# Editing a nanobody against an HPt domain-containing protein

The target was an HPt domain-containing protein: MTDKPHLDEEALAELQDVMEDEFEVLIQTYLADSRTRLDSLRQNLEAGDADAFAKTAHSFKGSCINIGAPCLGALCMEAEQAGKAGNLDEAEPIVEAIEVEFSEVTTRLKSFGEST

The starting nanobody, numbered sequentially along the chain like the target: EVQLVESGGGLVQPGGSLRLSCTTSTSILEFMVIGWYRQAPGKQRELVASIKLSGKLEYADSMKGRFTISRDNARNTVFLEMNNLTTEDTAVYYCNAIQIRVRMGAQEYWGQGTQVTVSS

Predicted complex (target, then binder):
Amino acid sequence: MTDKPHLDEEALAELQDVMEDEFEVLIQTYLADSRTRLDSLRQNLEAGDADAFAKTAHSFKGSCINIGAPCLGALCMEAEQAGKAGNLDEAEPIVEAIEVEFSEVTTRLKSFGEST
Amino acid sequence: EVQLVESGGGLVQPGGSLRLSCTTSTSILEFMVIGWYRQAPGKQRELVASIKLSGKLEYADSMKGRFTISRDNARNTVFLEMNNLTTEDTAVYYCNAIQIRVRMGAQEYWGQGTQVTVSS
Repeated sequence: MTDKPHLDEEALAELQDVMEDEFEVLIQTYLADSRTRLDSLRQNLEAGDADAFAKTAHSFKGSCINIGAPCLGALCMEAEQAGKAGNLDEAEPIVEAIEVEFSEVTTRLKSFGEST
Repeated sequence: EVQLVESGGGLVQPGGSLRLSCTTSTSILEFMVIGWYRQAPGKQRELVASIKLSGKLEYADSMKGRFTISRDNARNTVFLEMNNLTTEDTAVYYCNAIQIRVRMGAQEYWGQGTQVTVSS
């Protein structure tokens, strides 16, 4: 369990100010891409494809860092490490944690956009 | 590290067409704006065309109607289709992208450029 926040809200507020109209598109793009990546992680796990699992986790981690979701990013890093090590037996609880955290991040990002 | 790699330049006759490509090493959707600049010998670098994350387009007035920018998100590639080329279009064409991330501010990236030569 990471001690990182769900969202870096202070940094997101600054990003929103800079991006103006493009900010909402950024958020919706992140959420859609993240759902696709989460689905891919499940598929890679079921197929036993450790390389694809690690690559998907790596990409997911990067987008979390860019949007300011450090807790989800840390979970994606754990998934990436498991895939690189070929330890997909250990990956199921990591993917479950990613699903729970992504749901939390989704809720917080949608609320953030509405409060501005 | 973000890298932008251009291709598709070359020698073409006046009235001809070329398609330039710029492939990004990370997801193209991480960039707030991506597009093309050019620099002819002895001239300042100038905007040719750009596309925002939202899909909004911008073209320099002199290129309007002859050049088309498009983006293929699955291939992490932005394209510039150049038609009805004249010798005045001879330049090095550069891919340019601006990424904005939390805590990092605006980060600007440039490709190495691809030469376009329009000559009879």

Every structure and outcome here came from computational prediction, not from an assay.

## I100G/R101A

In the binder's CDR3, Ile100 rested against target Leu15 and Val18, and Arg101 against target Asn66. The predicted verdict on I100G/R101A was reduced binding. Ala101 still met Asn66, but Gly100 only grazed the target. Lost hydrophobic packing may have been the cost, though the edits were not separated.

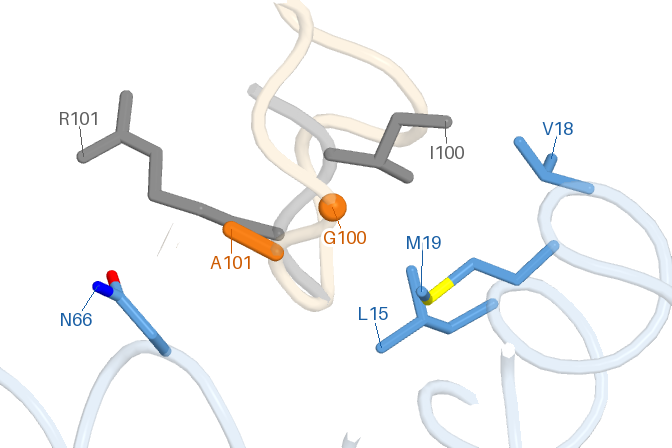
I100G/R101A near target Leu15, Val18, Met19 and Asn66, with old side chains gray, new ones orange and target residues blue. Throughout, dashed lines are the polar contacts of just the one model drawn; the text goes by what most predictions agree on, which may be fewer bonds.

## I100A/A106L

This mutant shortened Ile100, on target Leu15 and Val18, and enlarged CDR3's Ala106, which had no steady contact. In the model it looked like a better binder than the starting design, and it became the incumbent. Ala100 settled against target Met19, while Leu106 brushed Val18. A methyl group may have suited this hydrophobic patch, but either edit could have supplied the gain.

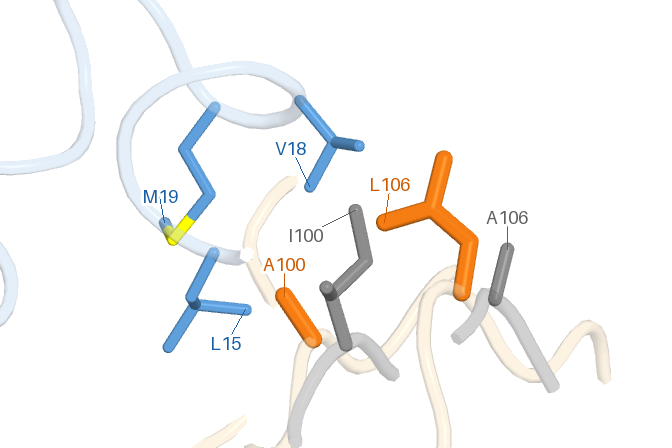
I100A/A106L beside target Leu15, Val18 and Met19.

## L53F/V102H

CDR2's Leu53 touched target Val25 and Leu26, and its backbone hydrogen-bonded to Glu22. CDR3's Val102 nestled among target Ala11, Leu12, Leu15, Asn66, Ile67 and Gly68, with a backbone-to-backbone hydrogen bond to Asn66. Predicted engagement fell far below the incumbent's. No reliable pose emerged, so the cause was uncertain, but a polar ring plausibly fitted badly into valine's largely nonpolar pocket.

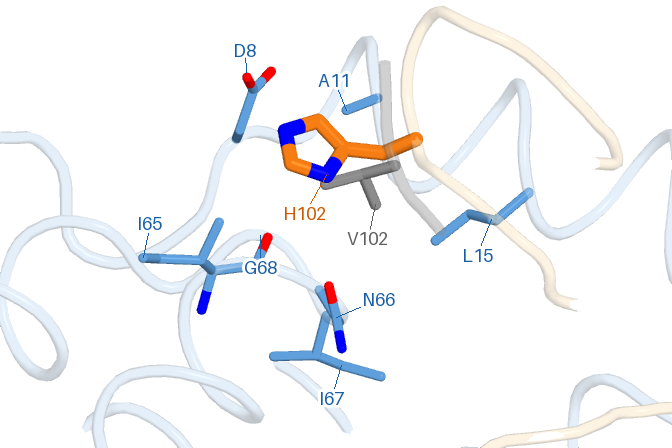
V102H with target Ala11, Leu15, Asn66, Ile67 and Gly68.

## K52R

CDR2's Lys52 lay against target Glu22. The computed verdict on K52R was weaker binding. Arg52 also lay against Glu22, without forming a salt bridge. Binder Arg101 gained a hydrogen bond to target Asn66, but binder Leu53 lost its backbone bond to Glu22, perhaps because the larger arginine disturbed the loop.

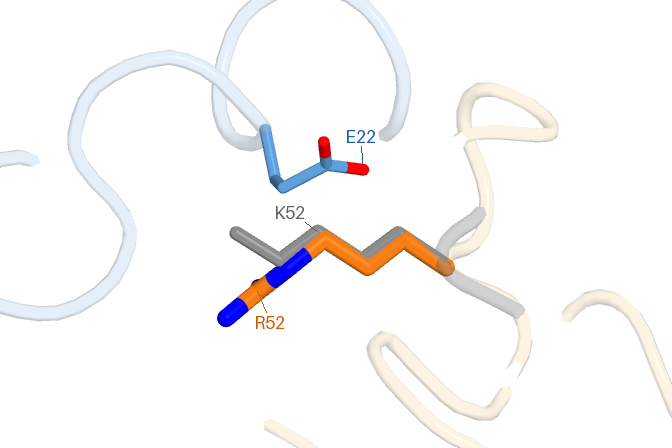
K52R next to target Glu22.

## E30M/L53I

CDR1's Glu30 only skimmed target Asn66, while Leu53 held its contacts with target Glu22, Val25 and Leu26. The E30M/L53I variant was predicted to bind better and became the incumbent.

The pose shifted. Met30 lay against target Thr29, Tyr30 and Ser63, and Ile53 covered Val25, Leu26 and Thr29. Binder Ser27 gained hydrogen bonds to target Asp33 and Arg37, and binder Met32 reached Leu26. In exchange, binder Leu29 loosened from Thr29, Lys52 left Glu22, and Ser54 lost its backbone bond to Glu22. Replacing a charge with a flexible nonpolar chain probably helped CDR1 settle onto the helices, although Ile53 may have contributed too.

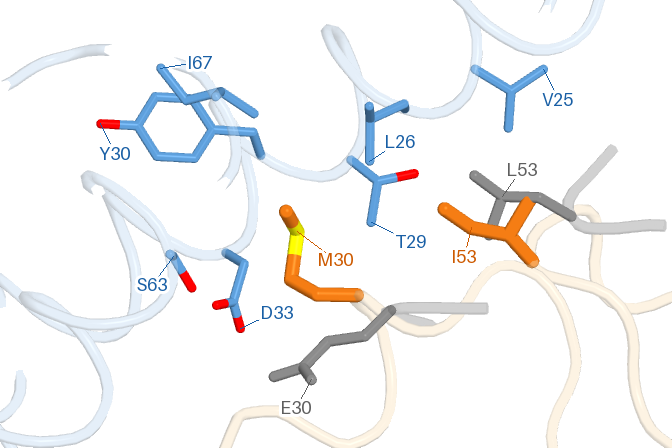
E30M/L53I among target Val25, Leu26, Thr29, Tyr30 and Ser63.

## S27D/R103A

Binder Ser27 hydrogen-bonded to target Asp33 and Arg37, while CDR3's Arg103 formed a salt bridge with target Asp8 and touched Ala11. Modelled engagement dropped sharply. In a shifted pose, Asp27 lay against target Ser59 and Ala103 hardly reached Ala11. Binder Phe31 moved onto the target, but Met32 left target Met19 and Glu22. Losing polar anchors at both ends of the interface probably outweighed the new packing.

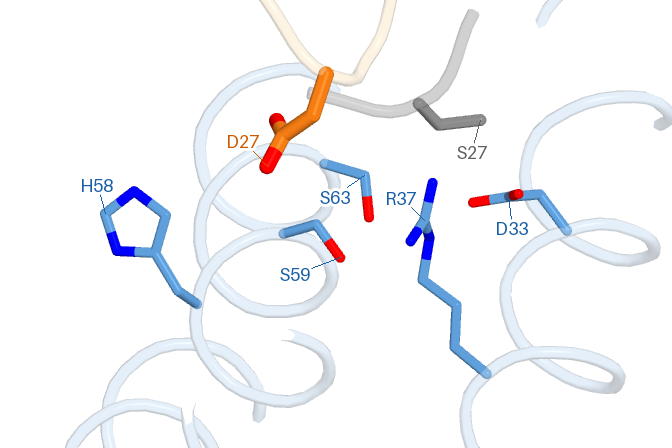
S27D near target Asp33, Arg37 and Ser59.

## L29G/R101D

CDR1's Leu29 lightly touched target Thr29 and Asp33, and binder Arg101 leaned on target Asn66. The predicted verdict was reduced binding. Gly29 made only glancing contact, and Asp101 hydrogen-bonded to Asn66. Binder Met30 rearranged, Gln99 left Asn66, and Arg103 lost its salt bridge to target Asp8. The new hydrogen bond apparently could not cover those losses.

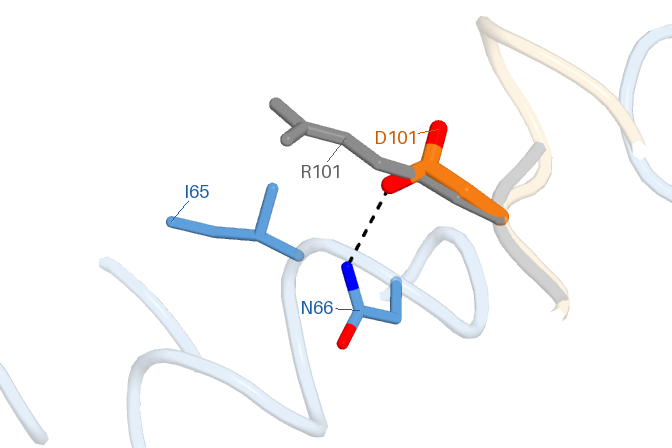
R101D beside target Ile65 and Asn66.

## S27H/V102I

These edits enlarged binder Ser27, bonded to target Asp33 and Arg37, and Val102, in the pocket around target Leu15 and Ile67. The mutant looked like a far worse binder in the prediction. It had no dependable pose to inspect. Either site may have lacked room for a larger side chain.

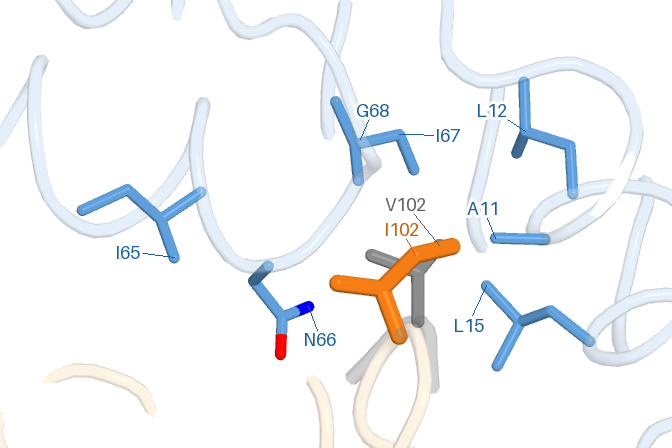
V102I with target Ala11, Leu12, Leu15, Asn66 and Ile67.

## A100V/V102S

Binder Ala100 sat on target Leu15 and Met19, and Val102 filled the neighboring pocket. Computed engagement was greatly reduced, and the model could not place the binder with confidence. Serine would offer the pocket less nonpolar surface, while Val100 might crowd the loop, but neither effect was isolated.

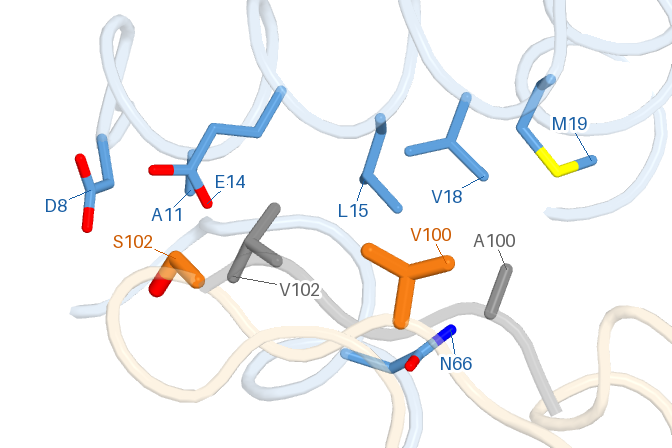
A100V/V102S near target Ala11, Leu15, Val18, Met19 and Asn66.

## R101T

Binder Arg101 rested on target Asn66. The verdict on R101T was much weaker predicted binding. Thr101 kept that contact and binder Leu106 gained one with target Val18. However, binder Gln99 left Asn66, Ala100 left Leu15, and framework Asn76 lost a hydrogen bond to target Arg37. Arginine may have helped set the loop's position, which its own contact would not reveal.

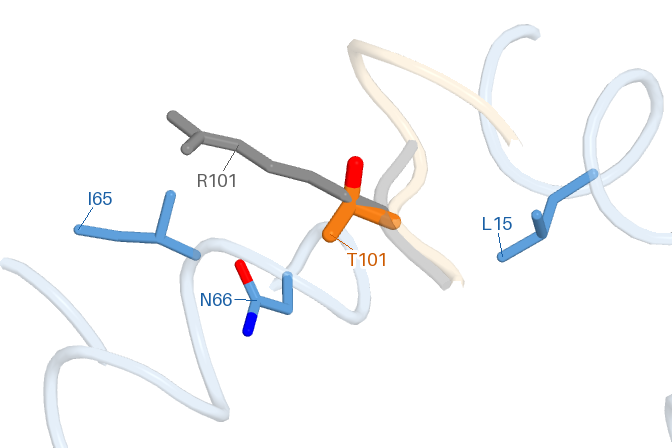
R101T with target Leu15, Ile65 and Asn66.

## K52S/A100G

Binder Lys52 now had no steady contact, while Ala100 touched target Leu15 and Met19. The K52S/A100G variant was modelled as a far poorer binder than the incumbent. Both new residues merely brushed the target. Binder Ser27 lost its bonds to Asp33 and Arg37, and Met30 left target Thr29, suggesting that the whole binder sat less snugly.

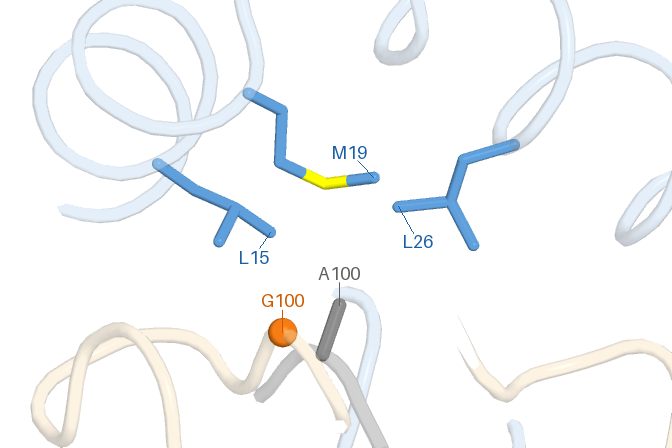
A100G near target Leu15, Met19 and Leu26.

## S27F

This edit alone replaced the binder hydroxyl at Ser27, which hydrogen-bonded to target Asp33 and Arg37. Predicted engagement fell steeply. Phe27 scarcely touched Arg37, and CDR1 rearranged: Phe31 came onto the target, while Met30 left target Tyr30 and Met32 left Met19 and Glu22. A bulky ring unable to make those hydrogen bonds seemed ill suited to this charged site.

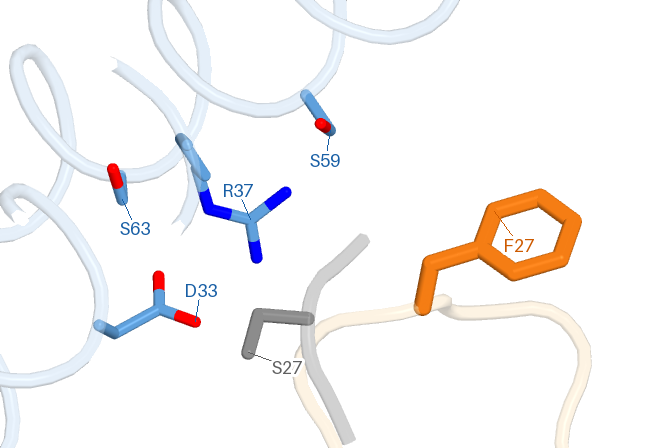
S27F beside target Asp33, Arg37, Ser59 and Ser63.

## M32S/R103M

CDR1's Met32 spanned target Met19, Glu22 and Leu26, and binder Arg103 paired with target Asp8. The computed verdict was a large loss of binding. Ser32 only grazed Met19, while Met103 touched target Ala11 but could form no salt bridge. Lost nonpolar coverage and lost charge pairing were both plausible causes.

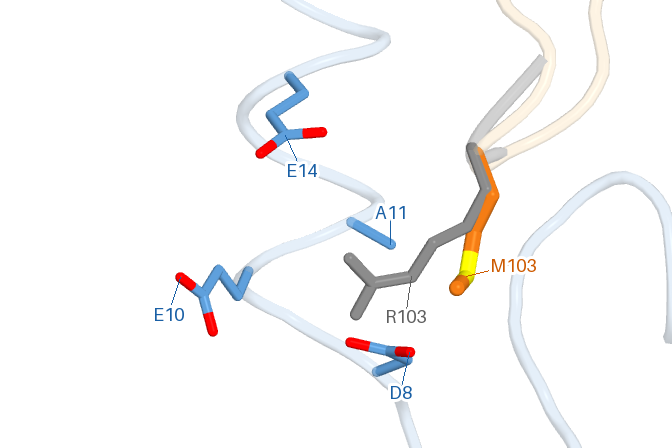
R103M near target Asp8, Glu10, Ala11 and Glu14.

## S27D/R103E

Here acidic residues replaced binder Ser27, the partner of target Asp33 and Arg37, and Arg103, the partner of target Asp8. The mutant was predicted to bind far worse. The pose shifted, and Asp27 touched target Ser59 and made a backbone hydrogen bond with Arg37, but no longer bonded to Asp33. Glu103 sat close to Asp8, where repulsion between like charges probably added to the damage.

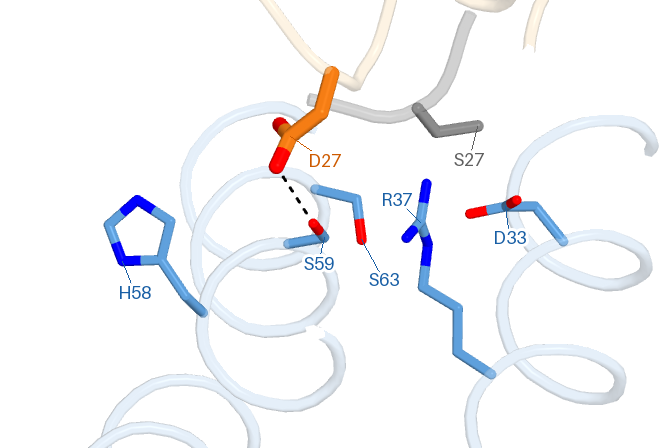
S27D with target Asp33, Arg37, His58 and Ser59.

## A100G/L106K

Binder Ala100 lay on target Leu15 and Met19, and Leu106 just reached target Val18. Modelled engagement was far below the incumbent's. Lys106 made firmer contact with Val18, but Gly100 barely met the surface, and binder Met32 left target Glu22 and Leu26. Extra contact at the edge apparently did not offset looser central packing.

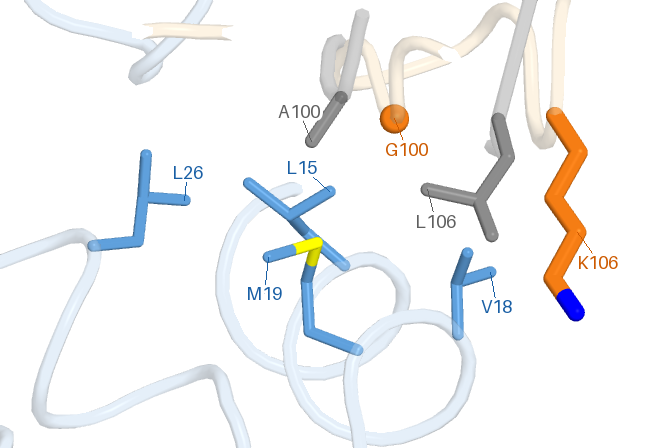
A100G/L106K beside target Leu15, Val18, Met19 and Leu26.

## A100G

This mutant removed only the methyl group of binder Ala100, which touched target Leu15 and Met19. The predicted verdict was much weaker binding, so this edit was enough for a large loss without its earlier partners. Gly100 skimmed the patch, and binder Ser27 and Asn76 lost hydrogen bonds to target Asp33 and Arg37, respectively. Glycine probably both left a gap and made CDR3 more flexible.

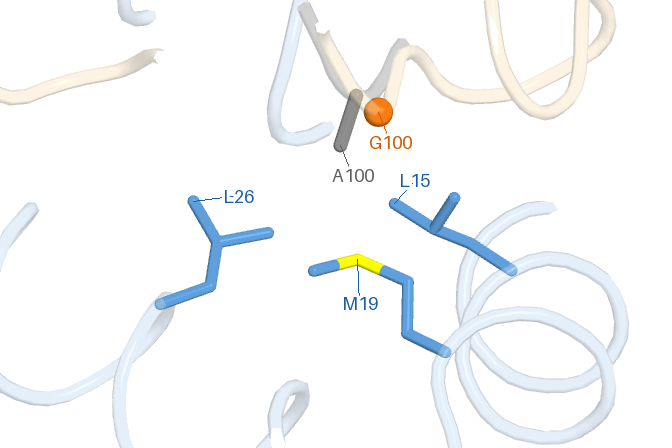
A100G with target Leu15, Met19 and Leu26.

## K52R

This edit returned on an incumbent carrying E30M/L53I, in which binder Lys52 had no steady contact. The K52R variant looked like a better binder in the model and became the incumbent. Arg52 formed a salt bridge with target Glu22. The same edit had lowered predicted binding before the pose shifted, so its value likely depended on a geometry that let the charges pair.

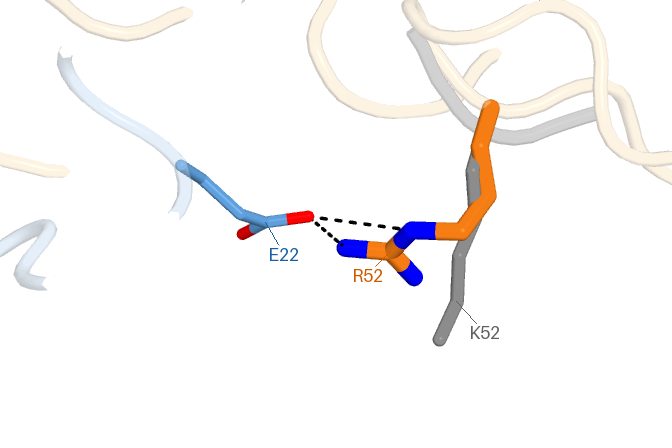
K52R beside target Glu22.

## R101T

With Arg52 in place, threonine again replaced binder Arg101, which lay against target Asn66. Predicted engagement was greatly reduced. Thr101 still touched Asn66, but binder Ser27, Met32 and Asn76 lost contacts with target Asp33, Leu26 and Arg37, respectively. The local contacts did not explain so large a drop; an effect on how the binder sat seemed likelier.

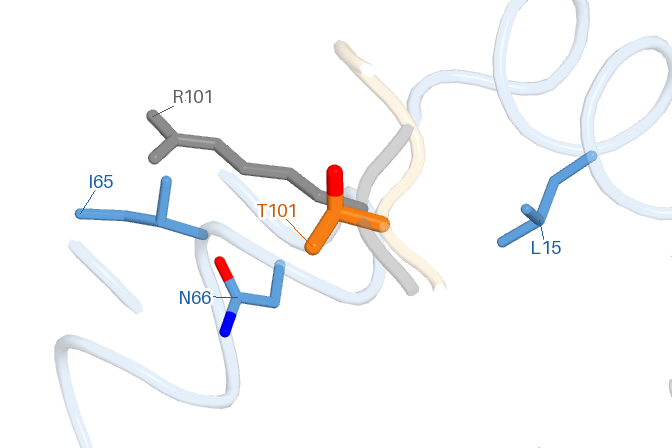
R101T near target Leu15, Ile65 and Asn66.

## The final design

The best design carried E30M/K52R/L53I/I100A/A106L. It had a confidently modelled interface and was predicted to bind far better than the start.

Its sequence: EVQLVESGGGLVQPGGSLRLSCTTSTSILMFMVIGWYRQAPGKQRELVASIRISGKLEYADSMKGRFTISRDNARNTVFLEMNNLTTEDTAVYYCNAIQARVRMGLQEYWGQGTQVTVSS

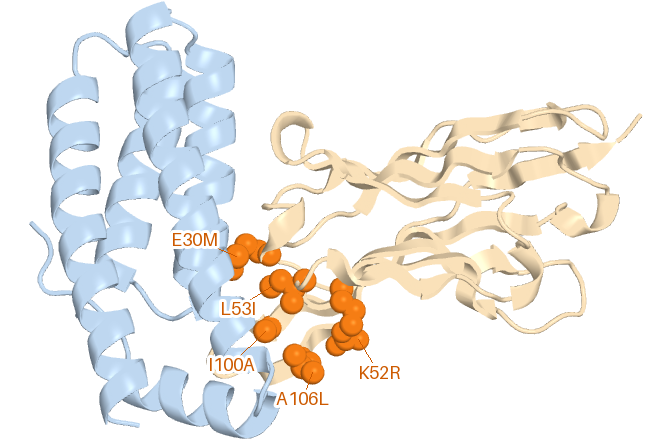
The whole final complex, with the target pale blue, the binder pale orange and side chains that differ from the start as orange spheres.

## What the target wants from a binder

The predictions favored nonpolar packing across the target's helices. Binder Met30 covered target Thr29, Tyr30 and Ser63; Met32 covered Met19, Glu22 and Leu26; and Ile53 covered Val25, Leu26 and Thr29. Alanine at binder position 100 sufficed against target Leu15 and Met19. Binder Val102 filled the pocket around target Leu15 and Ile67 and bonded to the Asn66 backbone. Every mutant replacing it lost a reliable pose, though each carried a second edit.

Around that packing, the predictions favored matched polar partners: a small hydroxyl at binder position 27 for target Asp33 and Arg37, arginine at 103 for Asp8, and arginine at 52 where the pose allowed a salt bridge to Glu22. Framework Asn73 and Asn76 added hydrogen bonds to target Arg37. Arginine was also preferred at binder position 101, beside target Asn66, despite its modest contact.

The clearest things to avoid in the binder were glycine at 100, threonine at 101 and a bulky ring at 27. Paired edits also argued against acids at 27 or 103, shortening Met32 and replacing Val102.